The target is a DUF2605 domain-containing protein from Synechococcales.

Target sequence: MNQEADALLESLLDSLLNDFNHWFKRGQELLKACPDSVMPRVEREAMGVRIDEGLKAIIATRALVNATPAAMAISMEAMTPWHQLVIEVWGLAARVSEANAKNSL

Starting antibody Fv, with heavy chain (HC) and light chain (LC) each numbered sequentially: VH: QVQLVQSGAEVKKPGSSVKVSCKASGGSFKLYAIHWVRQAPGQGLEWMGIIFPLYGNTYYNQRFKGRVTITADESTSTAYMELSSLRSEDTAVYYCARSFLVLIKSTYLDVWGQGTLVTVSS VL: DIVMTQTPLSLSVTPGQPASISCRSSQSLVDSEGDNLLHWYLQKPGQSPQLLIYEASNRFSGVPDRFSGSGSGTDFTLKISRVEAEDVGVYYCMQSYAYPLTFGQGTKLEIK

The predicted pose of the binder on its target:
Amino acid sequence: MNQEADALLESLLDSLLNDFNHWFKRGQELLKACPDSVMPRVEREAMGVRIDEGLKAIIATRALVNATPAAMAISMEAMTPWHQLVIEVWGLAARVSEANAKNSL
Amino acid sequence: QVQLVQSGAEVKKPGSSVKVSCKASGGSFKLYAIHWVRQAPGQGLEWMGIIFPLYGNTYYNQRFKGRVTITADESTSTAYMELSSLRSEDTAVYYCARSFLVLIKSTYLDVWGQGTLVTVSS
Amino acid sequence: DIVMTQTPLSLSVTPGQPASISCRSSQSLVDSEGDNLLHWYLQKPGQSPQLLIYEASNRFSGVPDRFSGSGSGTDFTLKISRVEAEDVGVYYCMQSYAYPLTFGQGTKLEIK
């Protein structure tokens, strides 16, 4: 077992939870300002649900880790759906930005 | 010691593709993200994209629009960058660099490869 | 994209004298926790870039204390209190607040 890797993993967990919370909250704001031409309402609502569930899961993960130290063995691989959702938020931000620039022509 | 060792220089014709490798040693490959950055002769640094090997996710600078593909092979701790439809303006040194597996904080590039010169000439 | 603007683009300094490099971003780089996501790199002649300062003001491991970073929001400064011959190269700022990551144009430091 690599103690350096274990210490890095513990530090990364805290940083990743903070980063996920940040991007999910920015995703919520982005969806509020997103025009139909960029993303239809049904699609925006579905993404909003995924973001809301992600925010709840982050809170639950922190509470679980605080209450039950053994839960600190949560696999970083189990966070793959959250990571994918952040990538989708980055993509949406770029599309909204492009649409806004196009509208000022 | 953590090192990123890149494949050797290449000379390519316009319209072809190049694939540069970046092998990480001395560290936990899954705990880092690998970035690609290029530098045309006498010019500054241009970020091309990122891969998160643990998740397999990528994100690309829109400037390259589908010409860049970044992949990783965790079993060999190696990342790859492929640039297609090469033009003379793609002549540059291509660097790989790493950051921690984070999305905002600690997204600074602490270890860099030695660079790979790609020359595109007719 | 966040535009990073460095000034000056070129700097000639007498050894032992101070140097100062400015970096300005087109939007704030402060995250929700108050940290500035701005980093400084040095590329020595013929070498890869190397990290000097992360998050505006933190010296990376092994970086001499004559290097310091300051600033917040959109305006950042790298200072070298006493320039030495080994400090020659091109200095870049980089933001990691938003993707794509972007660099300043670079500031070439030469010894006079």

All structures and effects on binding here are computed predictions, not measurements.

Round 1 tries HC Phe52Ile, HC Leu103Phe and LC Ser32Phe. As I read the prediction, the trio is a large loss for binding. In the starting design, our baseline, HC Leu103 nestles among target Asp19, Phe20, Trp23, His83, Val86 and Trp90. HC Phe52 also meets His83 and Trp90, while LC Ser32 only grazes target His22. The variant cannot be placed reliably, so crowding by phenylalanine at HC 103 is only a guess.

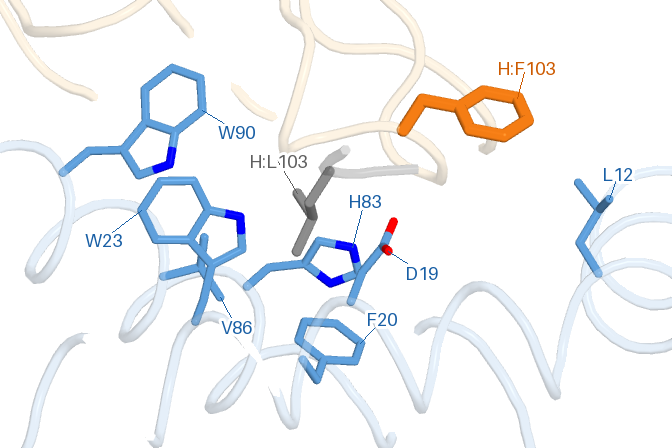
HC Leu103Phe, with the old side chain gray, the new one orange, and target residues including Phe20, Trp23 and Trp90 blue. Here and below, any dashes link polar atoms that lie close in one sampled model; the text goes by what most predictions agree on, which may be fewer bonds.

In round 2, the binder bearing HC Leu103Arg and LC Glu33Asp is predicted to stick to the target far worse than the baseline. Again no dependable structure emerges. LC Glu33 hardly reaches target Asn18, so I suspect the arginine, which brings a long, charged side chain to a largely hydrophobic site.

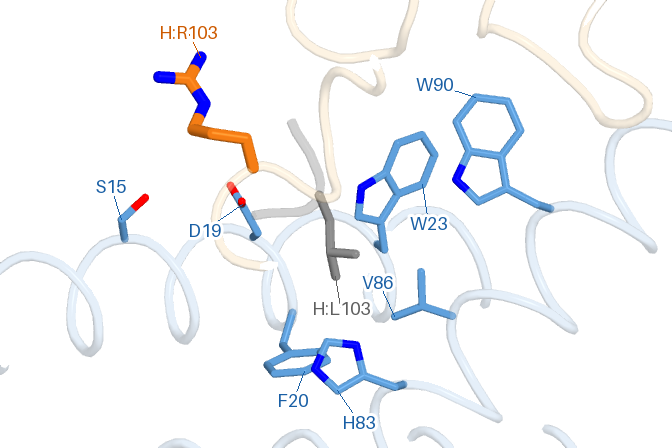
HC Leu103Arg among target Asp19, Phe20, Trp23, His83 and Trp90.

Round 3 combines HC Tyr55Phe, HC Val102Ser and LC Ala98Asp, which are expected to leave the binder holding the target far more tightly. Without its hydroxyl, the ring at HC 55 keeps target Thr80 and His83 and adds Met79. HC Ser102 hydrogen-bonds to target Asp19, which valine only brushed. LC Asp98 forms a salt bridge with target Arg26, where alanine had no lasting contact. Each plausibly suits its neighbors better, though none can be credited alone. All three enter the baseline.

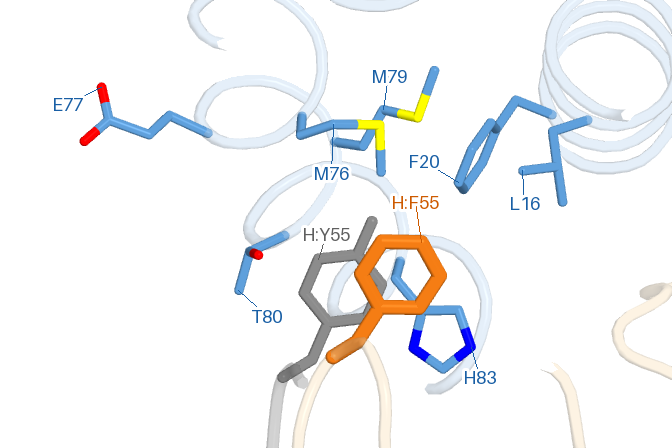
HC Tyr55Phe beside target Met79, Thr80 and His83.

Round 4's HC Asn57Thr and HC Ile104Leu variant looks, by computation, like a better binder than the baseline. HC Thr57 preserves asparagine's hydrogen bond to target His83 and rests against Gln84 and Ile87. HC Leu104 keeps target Asp19 and His22, adds Trp23, and makes a backbone hydrogen bond to Asp19. Leucine branches farther from the backbone than isoleucine, which may ease the fit. Elsewhere, HC Lys30 gains a salt bridge with target Glu77, while HC Ser102 loses its bond to Asp19. Both mutations are kept.

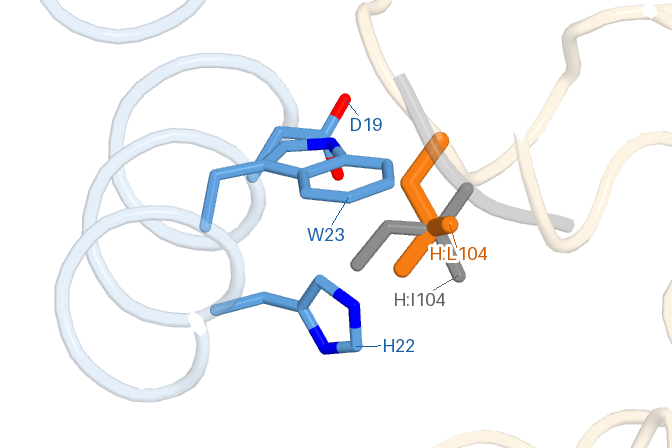
HC Ile104Leu with target Asp19, His22 and Trp23.

Round 5 pairs HC Phe55Asn with the reversion HC Leu104Ile. The way I see it, this is a large predicted loss for binding. The variant has no trustworthy structure, but the baseline's HC Phe55 lies against target Leu16, Met79, Thr80 and His83, a surface that small, polar asparagine probably cannot cover. Earlier designs dock with isoleucine at HC 104, making the missing ring the likelier cause.

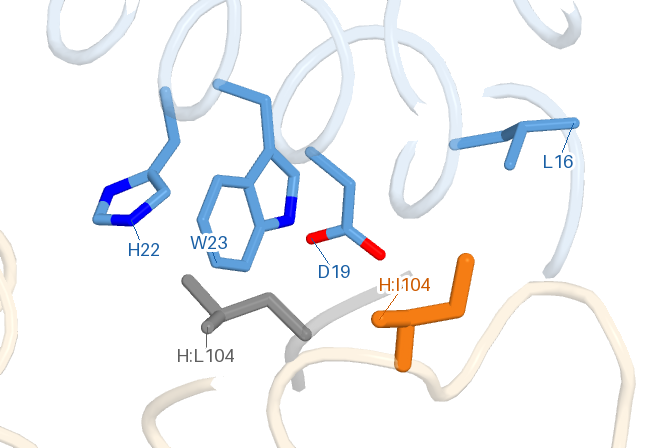
HC Leu104Ile, laid onto the baseline's pose, near target Asp19, His22 and Trp23.

In round 6, the binder with HC Leu104Arg and LC Tyr97Trp is modelled as sticking far worse than the baseline. The arginine keeps target His22 but gives up Trp23 and Asp19, backbone bond included. The tryptophan loses tyrosine's packing and backbone hydrogen bond with target Arg26 and merely skims Trp23. Notice that placing an arginine near an aspartate does not guarantee a salt bridge; the geometry must also allow one.

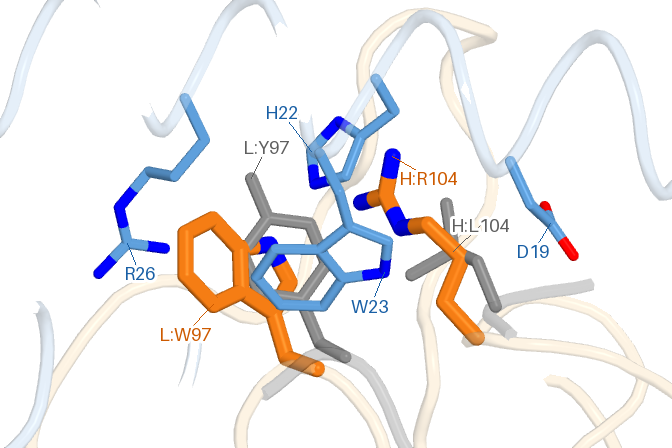
HC Leu104Arg and LC Tyr97Trp with target Asp19, His22, Trp23 and Arg26.

Round 7 brings HC Lys30Asp and HC Leu104Asn, which by prediction leave the binder attached far less tightly. The salt bridge from HC 30 to target Glu77 disappears, as expected when both residues are negative. HC Asn104 hydrogen-bonds to target His22 but lets go of Asp19 and Trp23. That new polar bond apparently cannot repay the combined losses.

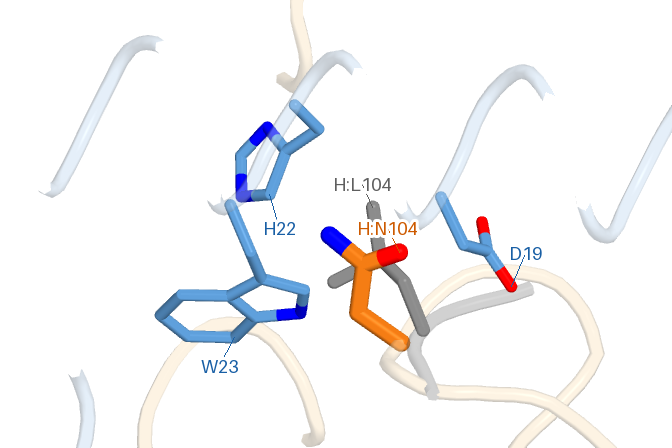
HC Leu104Asn next to target Asp19, His22 and Trp23.

Round 8's variant, with HC Leu31Tyr, HC Phe55Arg and LC Tyr97Arg, looks like a far worse binder than the baseline in the modelling. It finds no convincing position on the target. The replaced residues touch separate areas: HC Leu31 meets target Leu8 and Leu12, HC Phe55 the patch around target Met79, and LC Tyr97 target Arg26. Positive charge may suit neither that greasy patch nor the neighborhood of another arginine.

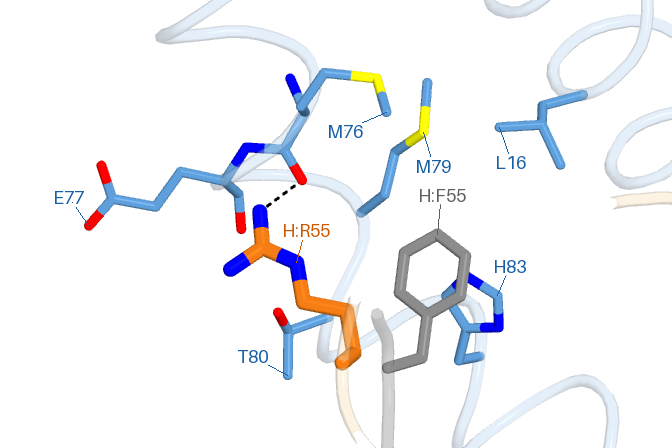
HC Phe55Arg with target Leu16, Met79, Thr80 and His83.

Round 9 tests HC Phe55Trp and HC Leu103Gln. I read the pair as a predicted gain for binding. HC Trp55 retains phenylalanine's partners, reaches target Phe20, and hydrogen-bonds to the backbone of target Met76, using a ring NH that phenylalanine lacks. HC Gln103 surrenders leucine's extensive contacts and just grazes target Asp19. Its loop neighbors seem to compensate: HC Leu104 trades target His22 for Phe20 and a backbone bond to Trp23, and HC Ser102 gains a backbone bond to target Ser15. Even a well-packed residue can thus be replaceable. Both mutations carry forward.

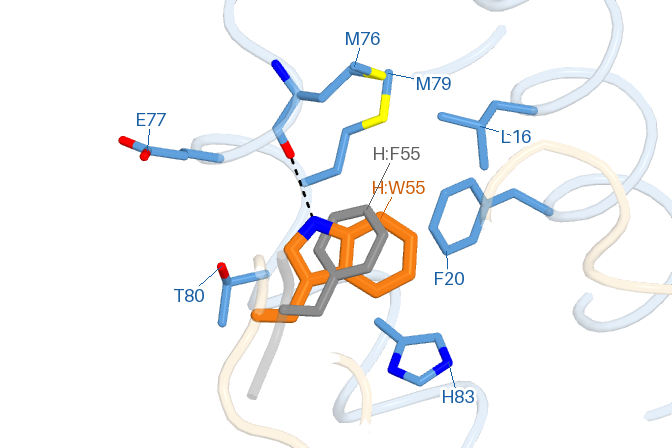
HC Phe55Trp among target Leu16, Phe20, Met76, Met79 and His83.

In round 10, the binder bearing HC Tyr59Leu and LC Tyr97Lys is expected to stick less well than the baseline. HC Tyr59 spans target Ile87, Trp90 and Gly91, whereas leucine reaches only Trp90. LC Lys97 loses hold of target Arg26, and the neighboring salt bridge from LC Asp98 goes too. Both tyrosines may supply a broad face that these replacements lack.

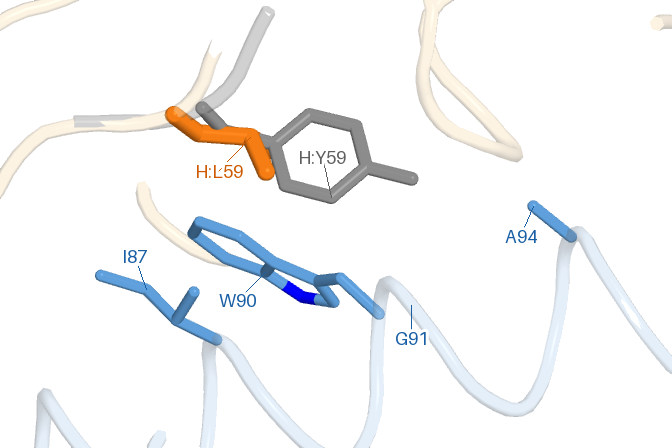
HC Tyr59Leu beside target Ile87, Trp90 and Gly91.

Round 11 introduces HC Leu31Trp and HC Gln103Asn. Going by the prediction, they probably leave binding about as tight as before. The tryptophan settles against target Leu12 and Met76, which leucine now only brushes, and the asparagine stays as marginal as glutamine. The contacts do not explain why the added packing buys nothing. The baseline stands.

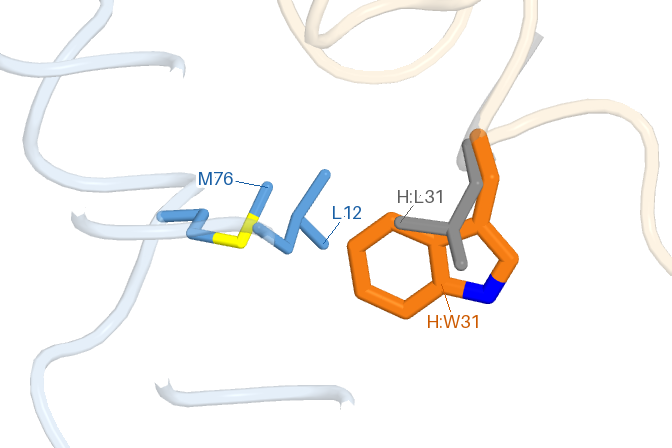
HC Leu31Trp with target Leu12 and Met76.

Round 12's HC Tyr59Trp and LC Tyr99Trp variant looks like a worse binder than the baseline, as computed. Both new rings still touch target Trp90, and HC Trp59 keeps Ile87, but its contact with target Gly91 is gone, as is the backbone bond from LC Tyr97 to target Arg26. Perhaps the extra bulk nudges this side of the interface out of position.

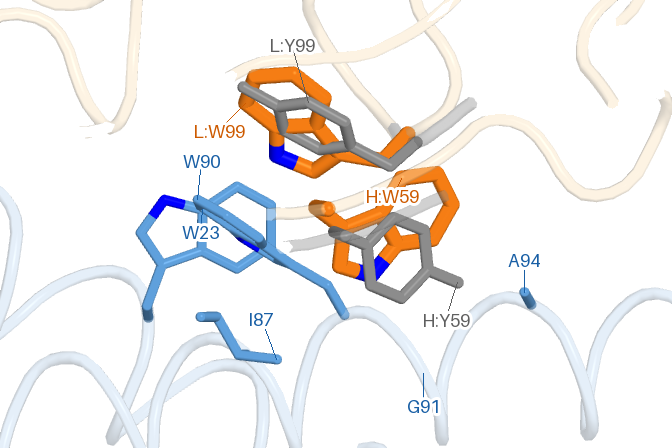
HC Tyr59Trp and LC Tyr99Trp around target Ile87, Trp90 and Gly91.

Round 13 makes HC Lys30Arg and HC Phe52Gly. To my eye, they amount to a large loss in predicted binding. No reliable complex is available to inspect. Arginine could in principle still pair with target Glu77, whereas glycine removes the entire ring that lies against target His83 and Trp90 and makes the loop more flexible. I therefore suspect the glycine.

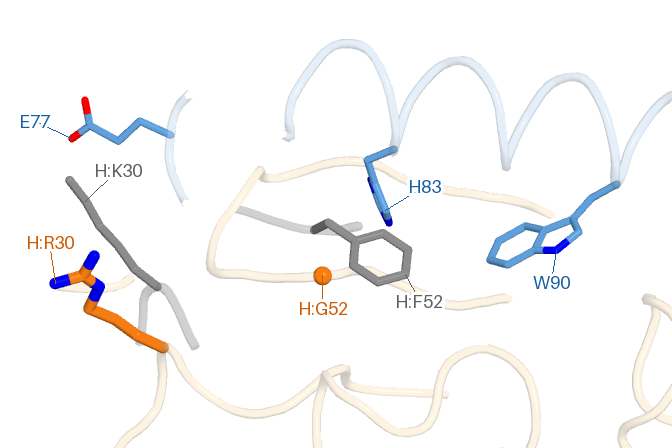
HC Phe52Gly and HC Lys30Arg with target Glu77, His83 and Trp90.

In round 14, the binder carrying LC Ser32Arg and LC Asp98Tyr is predicted to stick about as well as the baseline. LC Arg32 finds no stable partner, where serine had little contact anyway. LC Tyr98 replaces the salt bridge with packing against target Arg26 and Ala93, and LC Asp31 picks up target His22. The new packing may offset the lost charge pair. Neither mutation is kept.

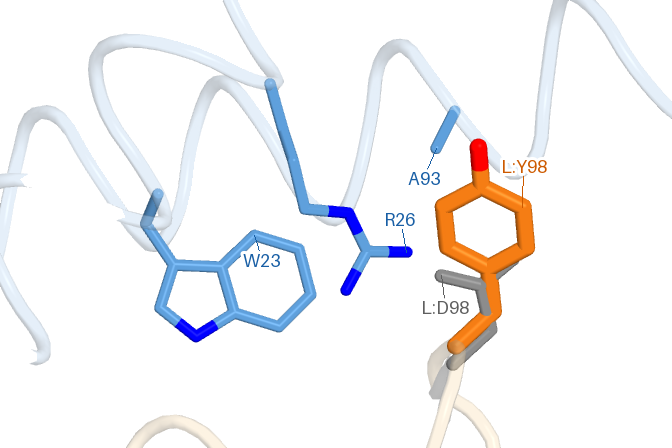
LC Asp98Tyr near target Trp23, Arg26 and Ala93.

Round 15 applies HC Trp55Phe and HC Ser102Leu, which are computed to leave the binder gripping far less tightly. Phenylalanine gives up target Leu16, Phe20 and the bond to the Met76 backbone. HC Leu102 keeps target Leu12 and touches Leu16, but loses the backbone bond to Ser15. Phenylalanine serves in earlier baselines, so tryptophan may matter more once HC Leu103 is gone, or leucine may disturb the loop at HC 102.

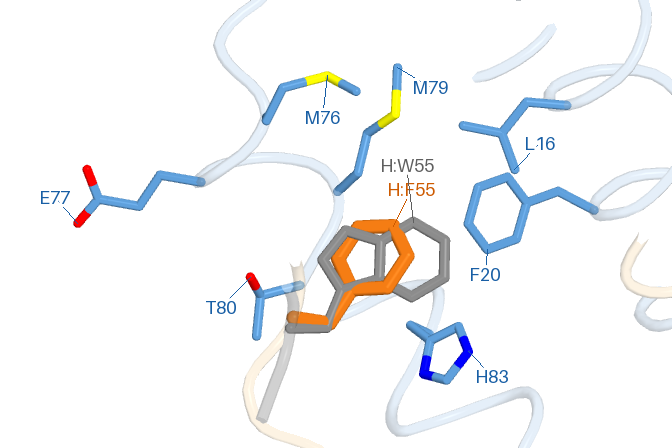
HC Trp55Phe among target Leu16, Phe20, Met76 and Met79.

Round 16's variant, with HC Leu54Tyr, LC Ser32Pro and LC Tyr99Ala, looks in prediction like a far worse binder than the baseline. HC Tyr54 keeps target Met76 and exchanges packing on Glu77 for a bond to its backbone, while HC Lys30 loses its salt bridge there. LC Ala99 still touches target Trp90, though with much less surface to offer, and LC Pro32 remains peripheral. The broken bridge and the missing ring are both plausible causes.

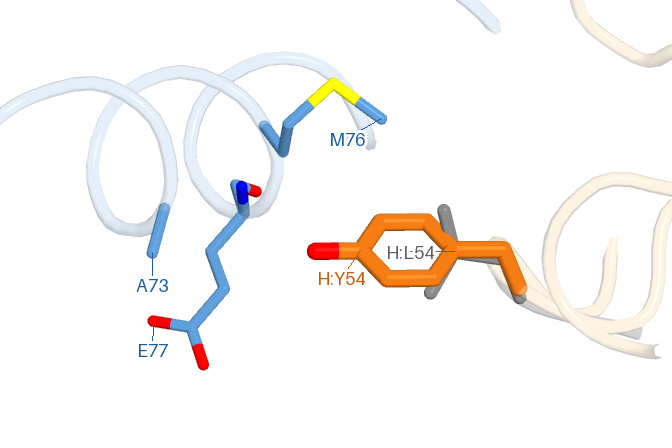
HC Leu54Tyr beside target Ala73, Met76 and Glu77.

Round 17 joins HC Phe52His with LC Tyr99Trp. As I see it, the modelled result is a large loss for binding. The smaller, more polar histidine holds target His83 but not Trp90, and the HC Lys30 salt bridge breaks. LC Trp99 stays on target Trp90, yet LC Tyr97 loses its backbone bond to target Arg26 just as in round 12, hinting that the shared tryptophan causes that particular change.

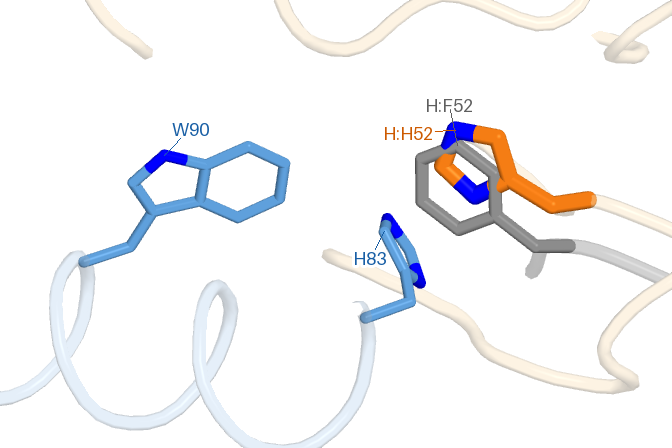
HC Phe52His with target His83 and Trp90.

In round 18, the binder bearing HC Phe52Thr and HC Leu101Phe is expected to stick worse than the baseline. Threonine scarcely reaches target His83 and misses Trp90. HC Phe101 touches target Leu16 instead of Met76, and HC Ser102 loses its backbone bond to target Ser15. Every replacement of HC Phe52 accompanies a decline, suggesting that its ring matters, although it is never mutated alone.

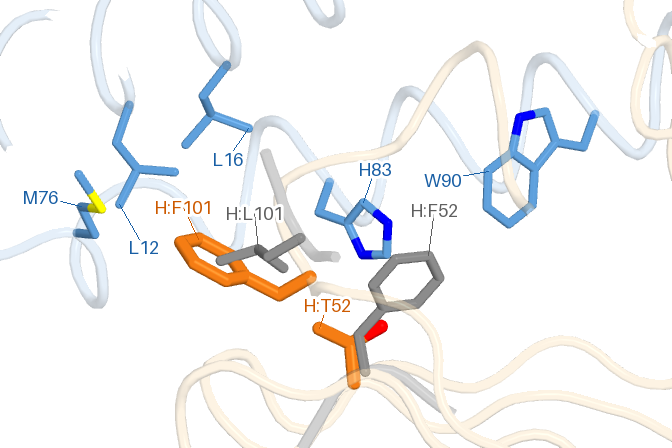
HC Leu101Phe and HC Phe52Thr with target Leu16, Met76, His83 and Trp90.

The best design is the baseline from round 9, which has a confidently modelled interface and is predicted to bind far better than the start. It carries HC Tyr55Trp, Asn57Thr, Val102Ser, Leu103Gln and Ile104Leu, together with LC Ala98Asp.

Its sequence: VH: QVQLVQSGAEVKKPGSSVKVSCKASGGSFKLYAIHWVRQAPGQGLEWMGIIFPLWGTTYYNQRFKGRVTITADESTSTAYMELSSLRSEDTAVYYCARSFLSQLKSTYLDVWGQGTLVTVSS VL: DIVMTQTPLSLSVTPGQPASISCRSSQSLVDSEGDNLLHWYLQKPGQSPQLLIYEASNRFSGVPDRFSGSGSGTDFTLKISRVEAEDVGVYYCMQSYDYPLTFGQGTKLEIK

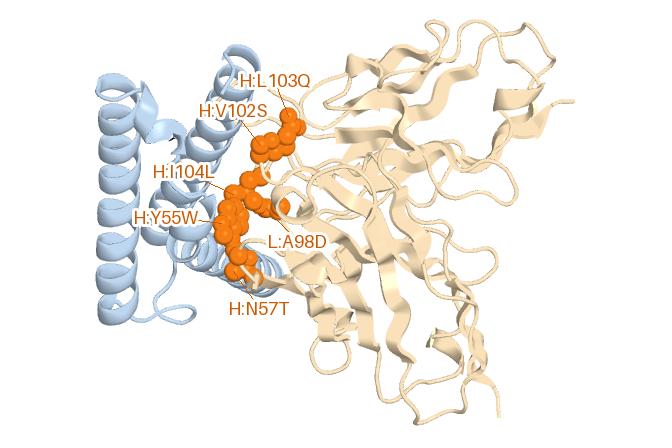
The whole final complex, with the target pale blue, the binder pale orange, and side chains that differ from the start as orange spheres.

Against this helical surface, the predictions favor well-fitted aromatic rings, with the caveat that every position is judged from combined mutations. They prefer tryptophan at HC 55 for the patch around target Leu16, Phe20 and Met79, phenylalanine at HC 52 for target His83 and Trp90, and tyrosines at HC 59 and LC 99 around that same Trp90. Leucine at HC 104 adds packing and backbone bonds to target Asp19 and Trp23, while leucines at HC 54 and 101 cover target Met76.

Around this core, they favor small polar residues at HC 57 and 102, lysine at HC 30 opposite target Glu77, and LC Tyr97 with LC Asp98 at target Arg26. There appears to be latitude at HC 31, LC 32 and LC 98, and HC 103 accepts glutamine or asparagine alongside HC Trp55. The predictions argue against shrinking the ring at HC 52, putting asparagine or arginine at HC 55 or 104, putting phenylalanine or arginine at HC 103, reversing the charge at HC 30, replacing LC Tyr97, or enlarging the tyrosines beside target Trp90.